Scientist: This site on the phage head completion protein mixes greasy and aromatic side chains with polar and charged ones. How does an 81-residue minibinder cover the former without leaving the latter buried and unpaired?

The target is: MSAIIRNFKPYTLQKRTKKQNKSGQWVYDWEDVKTIDIAIYPANYTILTSANQKYAESTNTGLTPEKDIKAEINRIYVNDNEVYEITFSNPIGKFTQLYLKQVIFNG

The starting binder is: DLDEKAIKLLILIMQFLLFGEDEKEEQEKLLKEIQKLVKDFDSPELLKLFKEFVEAKNSDKEEAEEALDKIVDVIEEQEEE

Predicted structure:
Amino acid sequence: MSAIIRNFKPYTLQKRTKKQNKSGQWVYDWEDVKTIDIAIYPANYTILTSANQKYAESTNTGLTPEKDIKAEINRIYVNDNEVYEITFSNPIGKFTQLYLKQVIFNG
Amino acid sequence: DLDEKAIKLLILIMQFLLFGEDEKEEQEKLLKEIQKLVKDFDSPELLKLFKEFVEAKNSDKEEAEEALDKIVDVIEEQEEE
């Protein structure tokens, strides 16, 4: 079994959806898209010290075979108290590298 | 742990591809980290592919991506033990 695949865990990929409320105002909600496999790790020193804001905001990096992930549209759902926002998605070769920001909610 | 080193190596290599000329300091730090990990694998094939990848990065992105795919193949053939 590949060393890469053994480190994958399942997560729910969500998509931001824009809807009009009763007053005609646009509001956002998150809808489940599918389950995807991701290996998530803490961001390394080079990322944490980068002057580039999209890298510097990241708390984690991830690796996934899923290709259709867009930072402005998607996020990673872990549970009711934890999501990863996607600051950047880098699809290359067989994999997509994700730059992630962990968001913890008070439960 | 060899599995975590393999994933870390791929993450760093893919990030190295992202950094441009305006991120030179980050590129140099990252290259040093990658070189250490590549040496830890003690694989002449991986070392050869990594050299090809570095040479291609600044001249031919398709060659760099092909070298990356071969690096992935070598890493996936590695046994846990």

Colleague: We can compare each round of mutations with the parent, the best design so far. All structures and outcomes here are computed, not measured in the lab.

Scientist: Binder Glu80, in helix 4, has no lasting target contact. Tell me plainly whether p.Glu80Lys helps or harms binding.

Colleague: Neither, really, in the prediction, so the parent stays. Lysine finds no steady partner either, which probably makes the charge reversal unimportant.

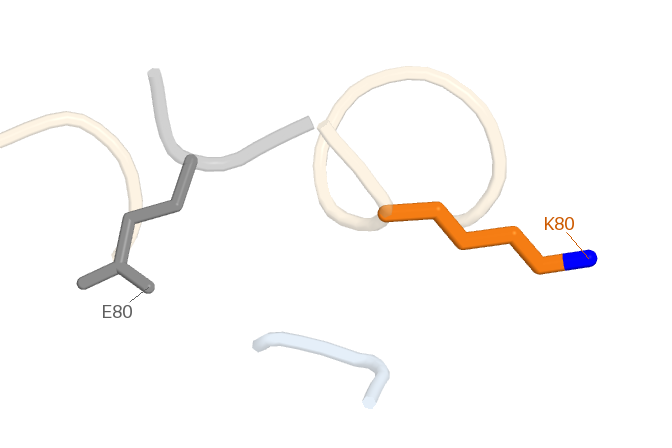
Close-up of p.Glu80Lys with the old binder laid onto the new pose, old side chain gray and new orange; target residues, blue elsewhere, are too distant to draw. Here and below, any dashes link polar atoms that lie close in one sampled model; the discussion ignores those that don't recur across predictions.

Scientist: Binder Ile7, in helix 1, rests against target Ile4, Asn7 and Tyr41. What would you expect from p.Ile7Met?

Colleague: Expect roughly unchanged binding, so it is not kept. Flexible methionine also reaches target Ala39 and Leu63, but touching more residues need not mean fitting better.

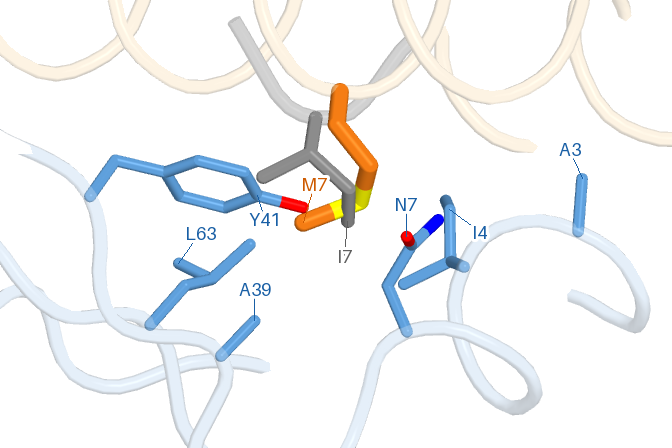
Close-up of p.Ile7Met with target Ile4, Asn7, Ala39, Tyr41 and Leu63.

Scientist: Binder Ile11 makes a backbone hydrogen bond to target Gln97. Binder Leu30 grazes target Asn44 and Thr46, Leu68 grazes target Ile92, and Ile75 has no steady partner. Does p.Ile11Ser + p.Leu30Tyr + p.Leu68Met + p.Ile75Phe cost us anything?

Colleague: No cost; predicted binding holds, and the parent stays. Serine keeps the backbone bond, tyrosine bonds to target Thr46's backbone, and methionine meets target Ile92. Binder Phe19 loses its packing, possibly offsetting those additions.

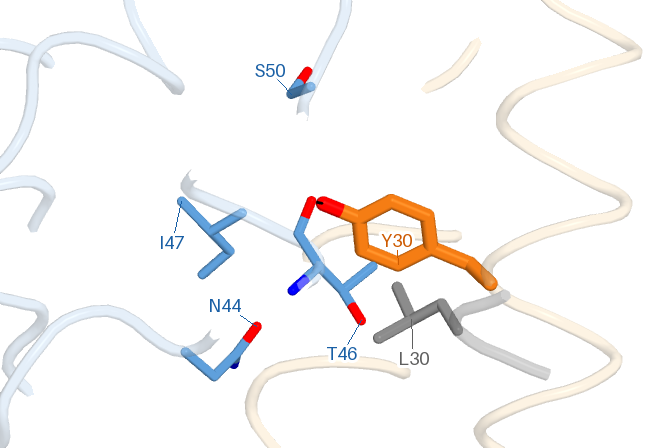
Close-up of p.Leu30Tyr with target Asn44, Thr46 and Ile47.

Scientist: Binder Leu18 lies against target Tyr55, Phe88, Asn90 and Tyr99. Binder Ile11 bonds to target Gln97, Asp69 brushes target Gly93 and Lys94, and Glu76 touches target Ser2. How should p.Ile11Leu + p.Leu18Val + p.Asp69Ala + p.Glu76Met rank?

Colleague: Level with the parent in predicted binding, so it is set aside. The shorter valine retains only target Tyr55, while the new leucine packs against target Leu63 and Gln97, perhaps compensating.

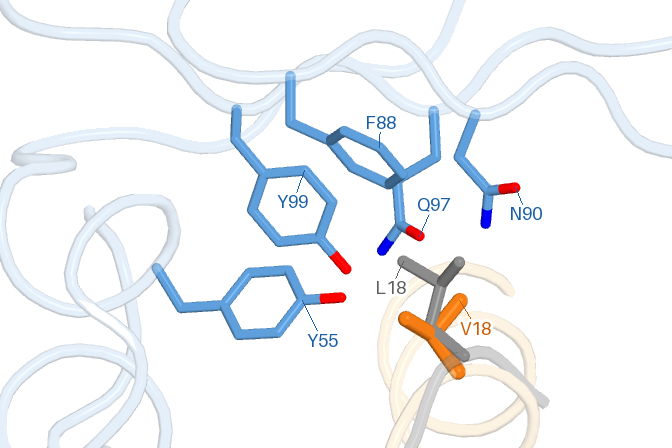
Close-up of p.Leu18Val with target Tyr55, Phe88, Asn90 and Tyr99.

Scientist: Binder Asp3 touches target Ala3 and forms a salt bridge with target Arg6. Binder Gln15 meets target Ile47 and Tyr99, while binder Asp69 and Glu80 make little or no contact. If p.Asp3Tyr + p.Gln15Thr + p.Asp69Tyr + p.Glu80Tyr were the only difference, would binding remain the same?

Colleague: Yes, by prediction, and the parent stays. Binder Tyr3 hydrogen-bonds to target Ala3 and Asn7, and threonine to target Gln97 and Tyr99. Losing salt bridges to target Arg6 and Lys94 may cancel any benefit.

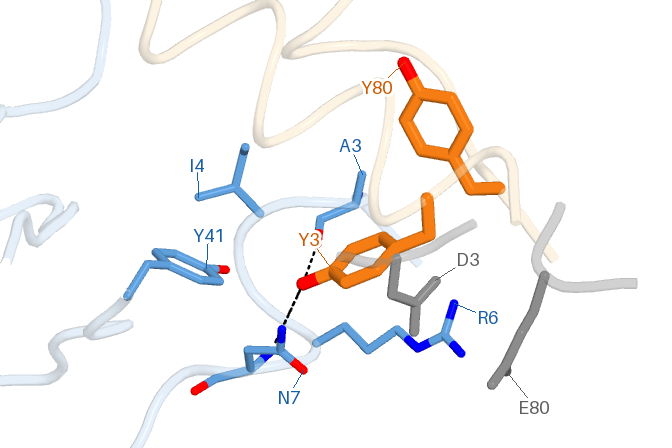
Close-up of p.Asp3Tyr + p.Glu80Tyr with target Ala3, Arg6 and Asn7.

Scientist: Binder Glu26, in helix 2, leans on target Thr46. Does p.Glu26His loosen the hold?

Colleague: No, the modelled hold is unaffected, so glutamate stays. Histidine adds hydrogen bonds to target Thr49, but binder Glu23 loses its bond to target Asn52, plausibly an even trade.

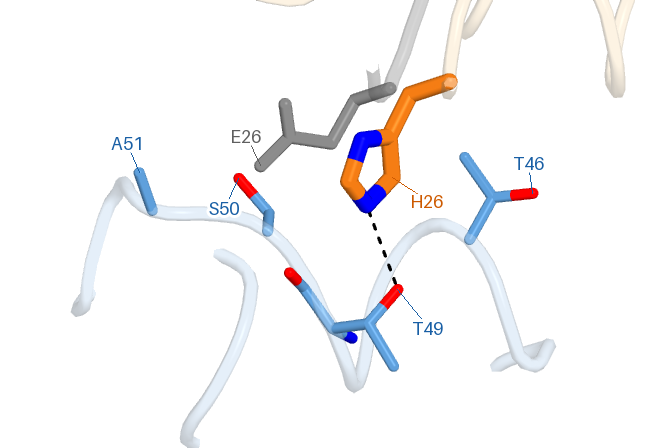
Close-up of p.Glu26His with target Thr46, Thr49 and Ser50.

Scientist: Binder Val72, in helix 4, sits against target Phe95. Does p.Val72Met help or harm?

Colleague: Neither, the prediction says, and valine stays. Methionine meets the same ring, so its extra length apparently adds little.

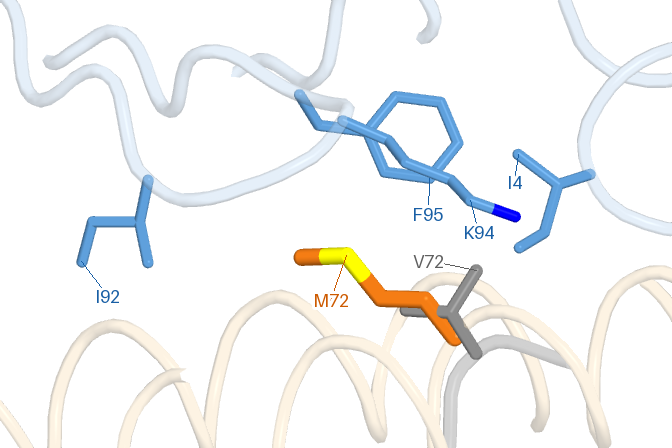
Close-up of p.Val72Met with target Ile92, Lys94 and Phe95.

Scientist: Binder Leu10 contacts target Ile4 and Leu63, and the binder's loop residue Glu23 bonds to target Asn52. Binder Leu68 and Asp69 skim the target from Ile92 to Lys94. What would you expect from p.Leu10Gln + p.Glu23Leu + p.Leu68Phe + p.Asp69Glu?

Colleague: Expect much the same binding, leaving the parent in place. The new leucine lies against target Asn52 and Tyr55, and phenylalanine against target Ile92, but glutamine loses target Leu63. Packing seems redistributed more than improved.

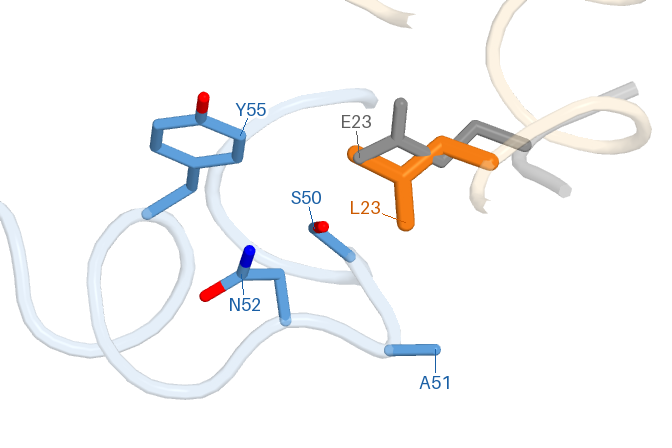
Close-up of p.Glu23Leu with target Asn52 and Tyr55.

Scientist: Binder Met14 nestles among target Leu63, Ile92, Phe95 and Gln97. Its helix neighbours Ile11, Gln15 and Leu18 reach target Gln97, Ile47 and Phe88, among others. Does p.Ile11Tyr + p.Met14Thr + p.Gln15Leu + p.Leu18Trp cost anything?

Colleague: Yes, a great deal of predicted binding is lost, and the set is dropped. The pose is too uncertain to read contacts from. Adding bulky rings while shortening methionine may spoil helix 1's fit, but no single mutation can be blamed.

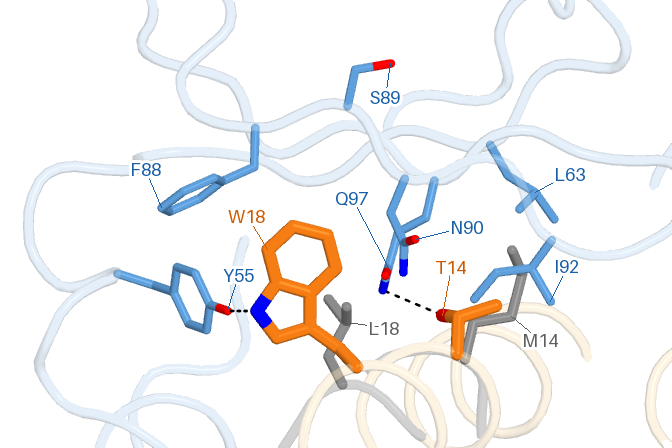
Close-up of p.Leu18Trp + p.Met14Thr with target Tyr55, Leu63, Phe88 and Ile92.

Scientist: Binder Asp3, early in helix 1, touches target Ala3 and pairs with target Arg6. Does p.Asp3Met reduce the hold?

Colleague: No, the predicted hold becomes firmer, and this becomes the parent. Methionine gives up the salt bridge and lies along target Ala3, Ile4 and Asn7, while binder Ile7 shifts its contacts toward target Phe8 and Ala39. A flexible nonpolar chain may suit this target helix better than a charge, since water competes for exposed salt bridges.

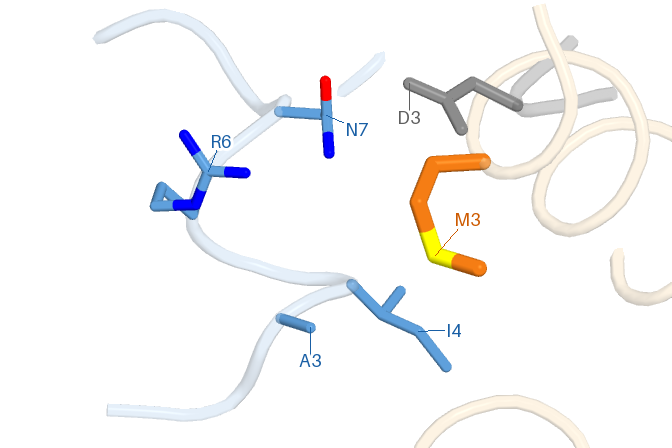
Close-up of p.Asp3Met with target Ala3, Ile4, Arg6 and Asn7.

Scientist: With binder Met3 on that helix, binder Ile7 meets target Phe8, Ala39 and Tyr41, Ile11 meets target Tyr41, Leu63 and Gln97, and Leu18 keeps its largely aromatic partners. How should p.Met3Leu + p.Ile7Leu + p.Ile11Tyr + p.Leu18Ser rank?

Colleague: Far below the parent in predicted binding, so it is discarded. Binder Leu3 retains only target Ala3, tyrosine meets target Thr61 instead, and serine exchanges the aromatic packing for a backbone bond to target Lys54. Helix 1 probably seats less well overall.

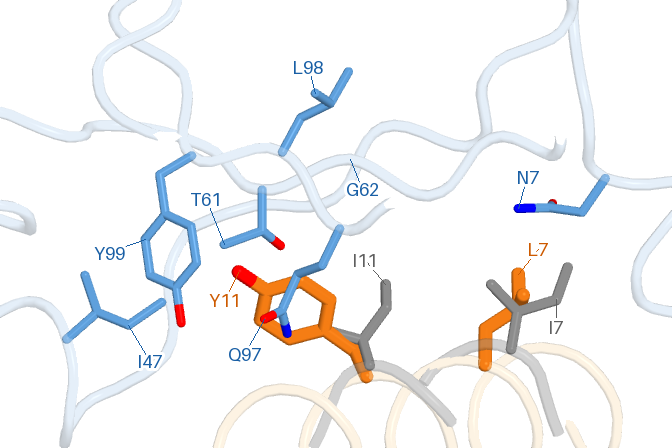
Close-up of p.Ile11Tyr + p.Ile7Leu with target Asn7, Thr61 and Gln97.

Scientist: Binder Met3 and Ile7 cover the patch around target Ile4 and Phe8, Met14 reaches target Phe95 and its neighbours, and Leu68 skims target Ile92. With only p.Met3His + p.Ile7His + p.Met14Phe + p.Leu68Ile changed, would binding remain the same?

Colleague: No, it is predicted to fall sharply, and the parent stays. Binder His3 loses target Ile4 and Asn7, His7 loses target Phe8 and Ala39, and Phe14 misses target Phe95. Rigid rings may follow this surface poorly, though their effects are not separated.

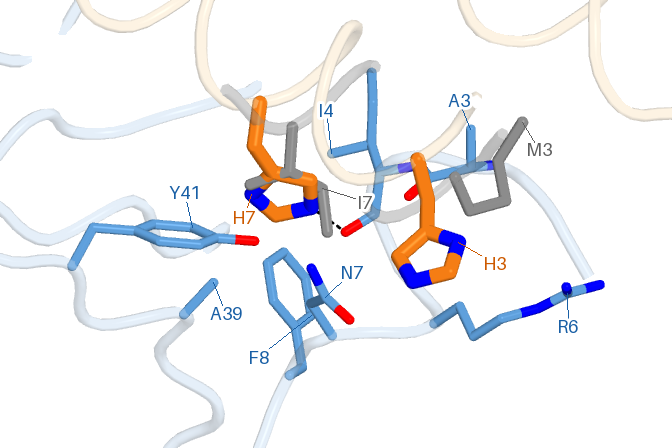
Close-up of p.Ile7His + p.Met3His with target Ile4, Asn7, Phe8 and Tyr41.

Scientist: Binder Ile11 touches target Tyr41 and Leu63, Leu17 touches target Ile92, Glu33 bonds to target Asn44, and Glu76 to target Ser2. Plainly, does p.Ile11Leu + p.Leu17Ser + p.Glu33Gln + p.Glu76Ile help or harm?

Colleague: Neither, as modelled, so nothing carries forward. Leucine preserves the old contacts, glutamine adds a bond to target Thr46, and isoleucine finds target Phe95. These may balance serine's fainter contact with target Ile92.

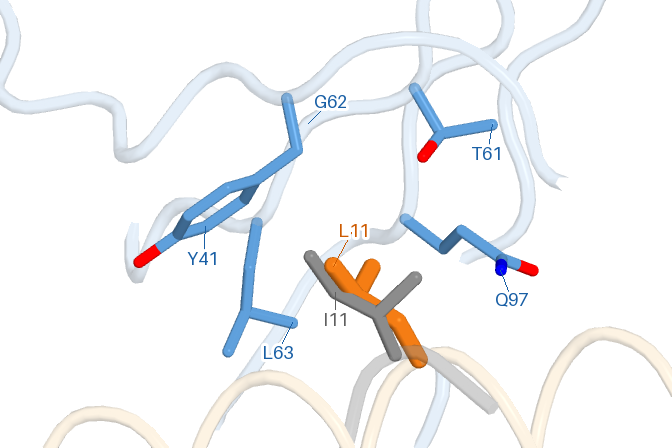
Close-up of p.Ile11Leu with target Tyr41, Leu63 and Gln97.

Scientist: Binder Met3 and Ile7 still cover target Ile4 and Phe8, Gln15 touches target Ile47, and Glu79 pairs with target Arg6. What would you expect from p.Met3Ser + p.Ile7Val + p.Gln15Val + p.Glu79Val?

Colleague: Expect weaker binding, so the parent stays. Serine bonds to target Asn7 but lacks methionine's packing, binder Val7 misses target Ala39, and the salt bridge disappears. Together, the smaller side chains probably bury too little surface.

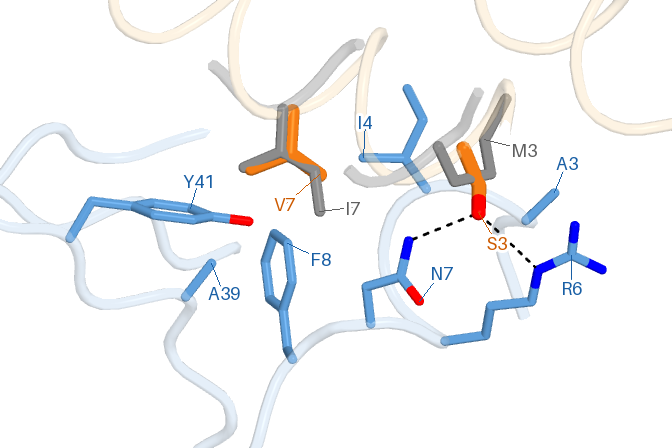
Close-up of p.Ile7Val + p.Met3Ser with target Asn7, Phe8, Ala39 and Tyr41.

Scientist: Binder Leu18, at the end of helix 1, contacts target Tyr55, Phe88, Asn90 and Tyr99. Does p.Leu18Arg cost us anything?

Colleague: No, it gains predicted binding and joins the parent. Arginine packs only against target Asn90, so its own contacts do not explain the gain. Binder Met14 acquires a backbone hydrogen bond to that asparagine, and binder Ile7 reaches target Leu63, suggesting that the helix settles differently.

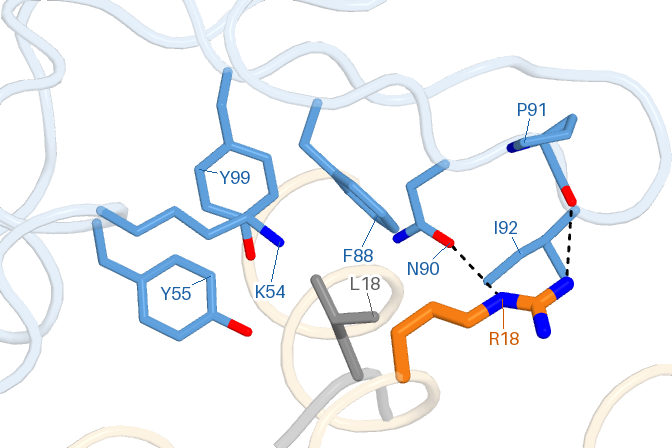
Close-up of p.Leu18Arg with target Tyr55, Phe88, Asn90 and Tyr99.

Scientist: Binder Leu68, in helix 4, only brushes target Ile92. Does p.Leu68Phe alone reduce the hold?

Colleague: Yes, the computed hold is reduced, and leucine stays. The ring meets target Ile92 and Phe95, but binder Ile11, Gln15 and Glu26 lose contacts with target Gly62, Gln97 and Ser50, respectively. Its bulk may disturb this parent's seating; the earlier set containing it comes out level, so context seems to matter.

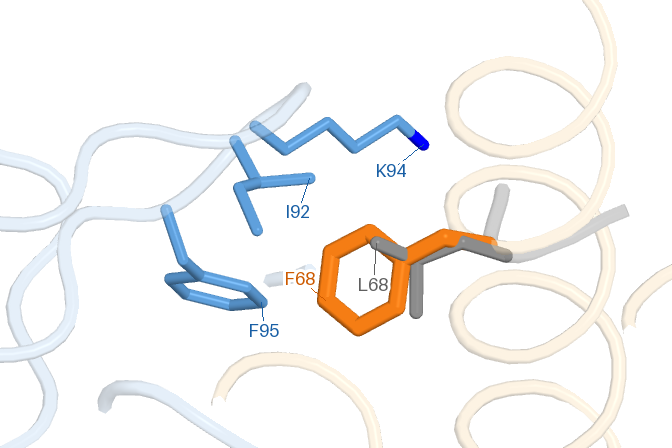
Close-up of p.Leu68Phe with target Ile92, Lys94 and Phe95.

Scientist: Binder Glu4 and Lys8 lean on target Tyr41, Leu30 packs and bonds with target Thr46, and Glu79 touches target Ala3. How should p.Glu4Asp + p.Lys8Ile + p.Leu30Val + p.Glu79Leu rank?

Colleague: Above the parent in predicted binding, and the whole set is kept. Aspartate hydrogen-bonds to target Tyr41 while isoleucine packs against it, valine stays on target Thr46, and leucine covers target Ile4. Serving both tyrosine's polar and nonpolar parts may help, as may burying that target isoleucine, but no mutation earns individual credit.

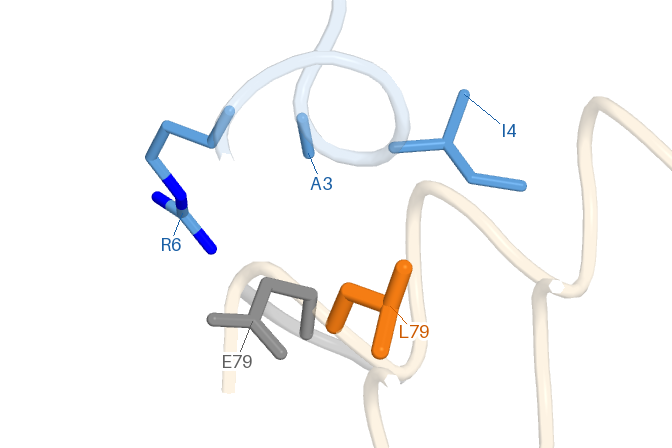
Close-up of p.Glu79Leu with target Ala3, Ile4 and Arg6.

Scientist: Which design comes out best overall?

Colleague: The one carrying p.Asp3Met + p.Glu4Asp + p.Lys8Ile + p.Leu18Arg + p.Leu30Val + p.Glu79Leu. Its predicted binding is far better than the starting binder's, and its interface is confidently modelled.

Its sequence is: DLMDKAIILLILIMQFLRFGEDEKEEQEKVLKEIQKLVKDFDSPELLKLFKEFVEAKNSDKEEAEEALDKIVDVIEEQLEE

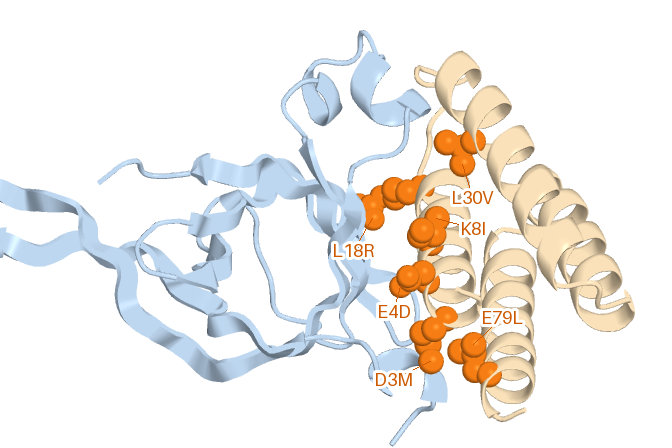
The whole final complex, target pale blue and binder pale orange, with side chains that differ from the start as orange spheres.

Scientist: So what does this target want from a binder?

Colleague: The predictions favor a largely nonpolar face on helix 1. Binder Met3 lies on target Ile4 and Asn7, binder Ile7, Ile8 and Ile11 cover the region around target Tyr41 and Leu63, and binder Met14 sits among target Leu63, Ile92 and Phe95. From helix 4, binder Val72 covers target Phe95 and binder Leu79 covers target Ile4.

Around that face they favor polar partners: binder Asp4 bonds to target Tyr41, Gln15 to target Asn44, Arg18 to target Asn90, and Glu23 to target Asn52, Lys54 and Tyr55. Only binder Met3 and Arg18 show predicted gains as single mutations.

They disfavor phenylalanine at binder position 68 once those two are present. With less certainty about individual residues, they also disfavor putting several rings into binder positions 3, 7, 11, 14 and 18, or shrinking several helix 1 side chains together. Extra contacts alone often bring no predicted gain, so judge each side chain by how the whole interface fits around it.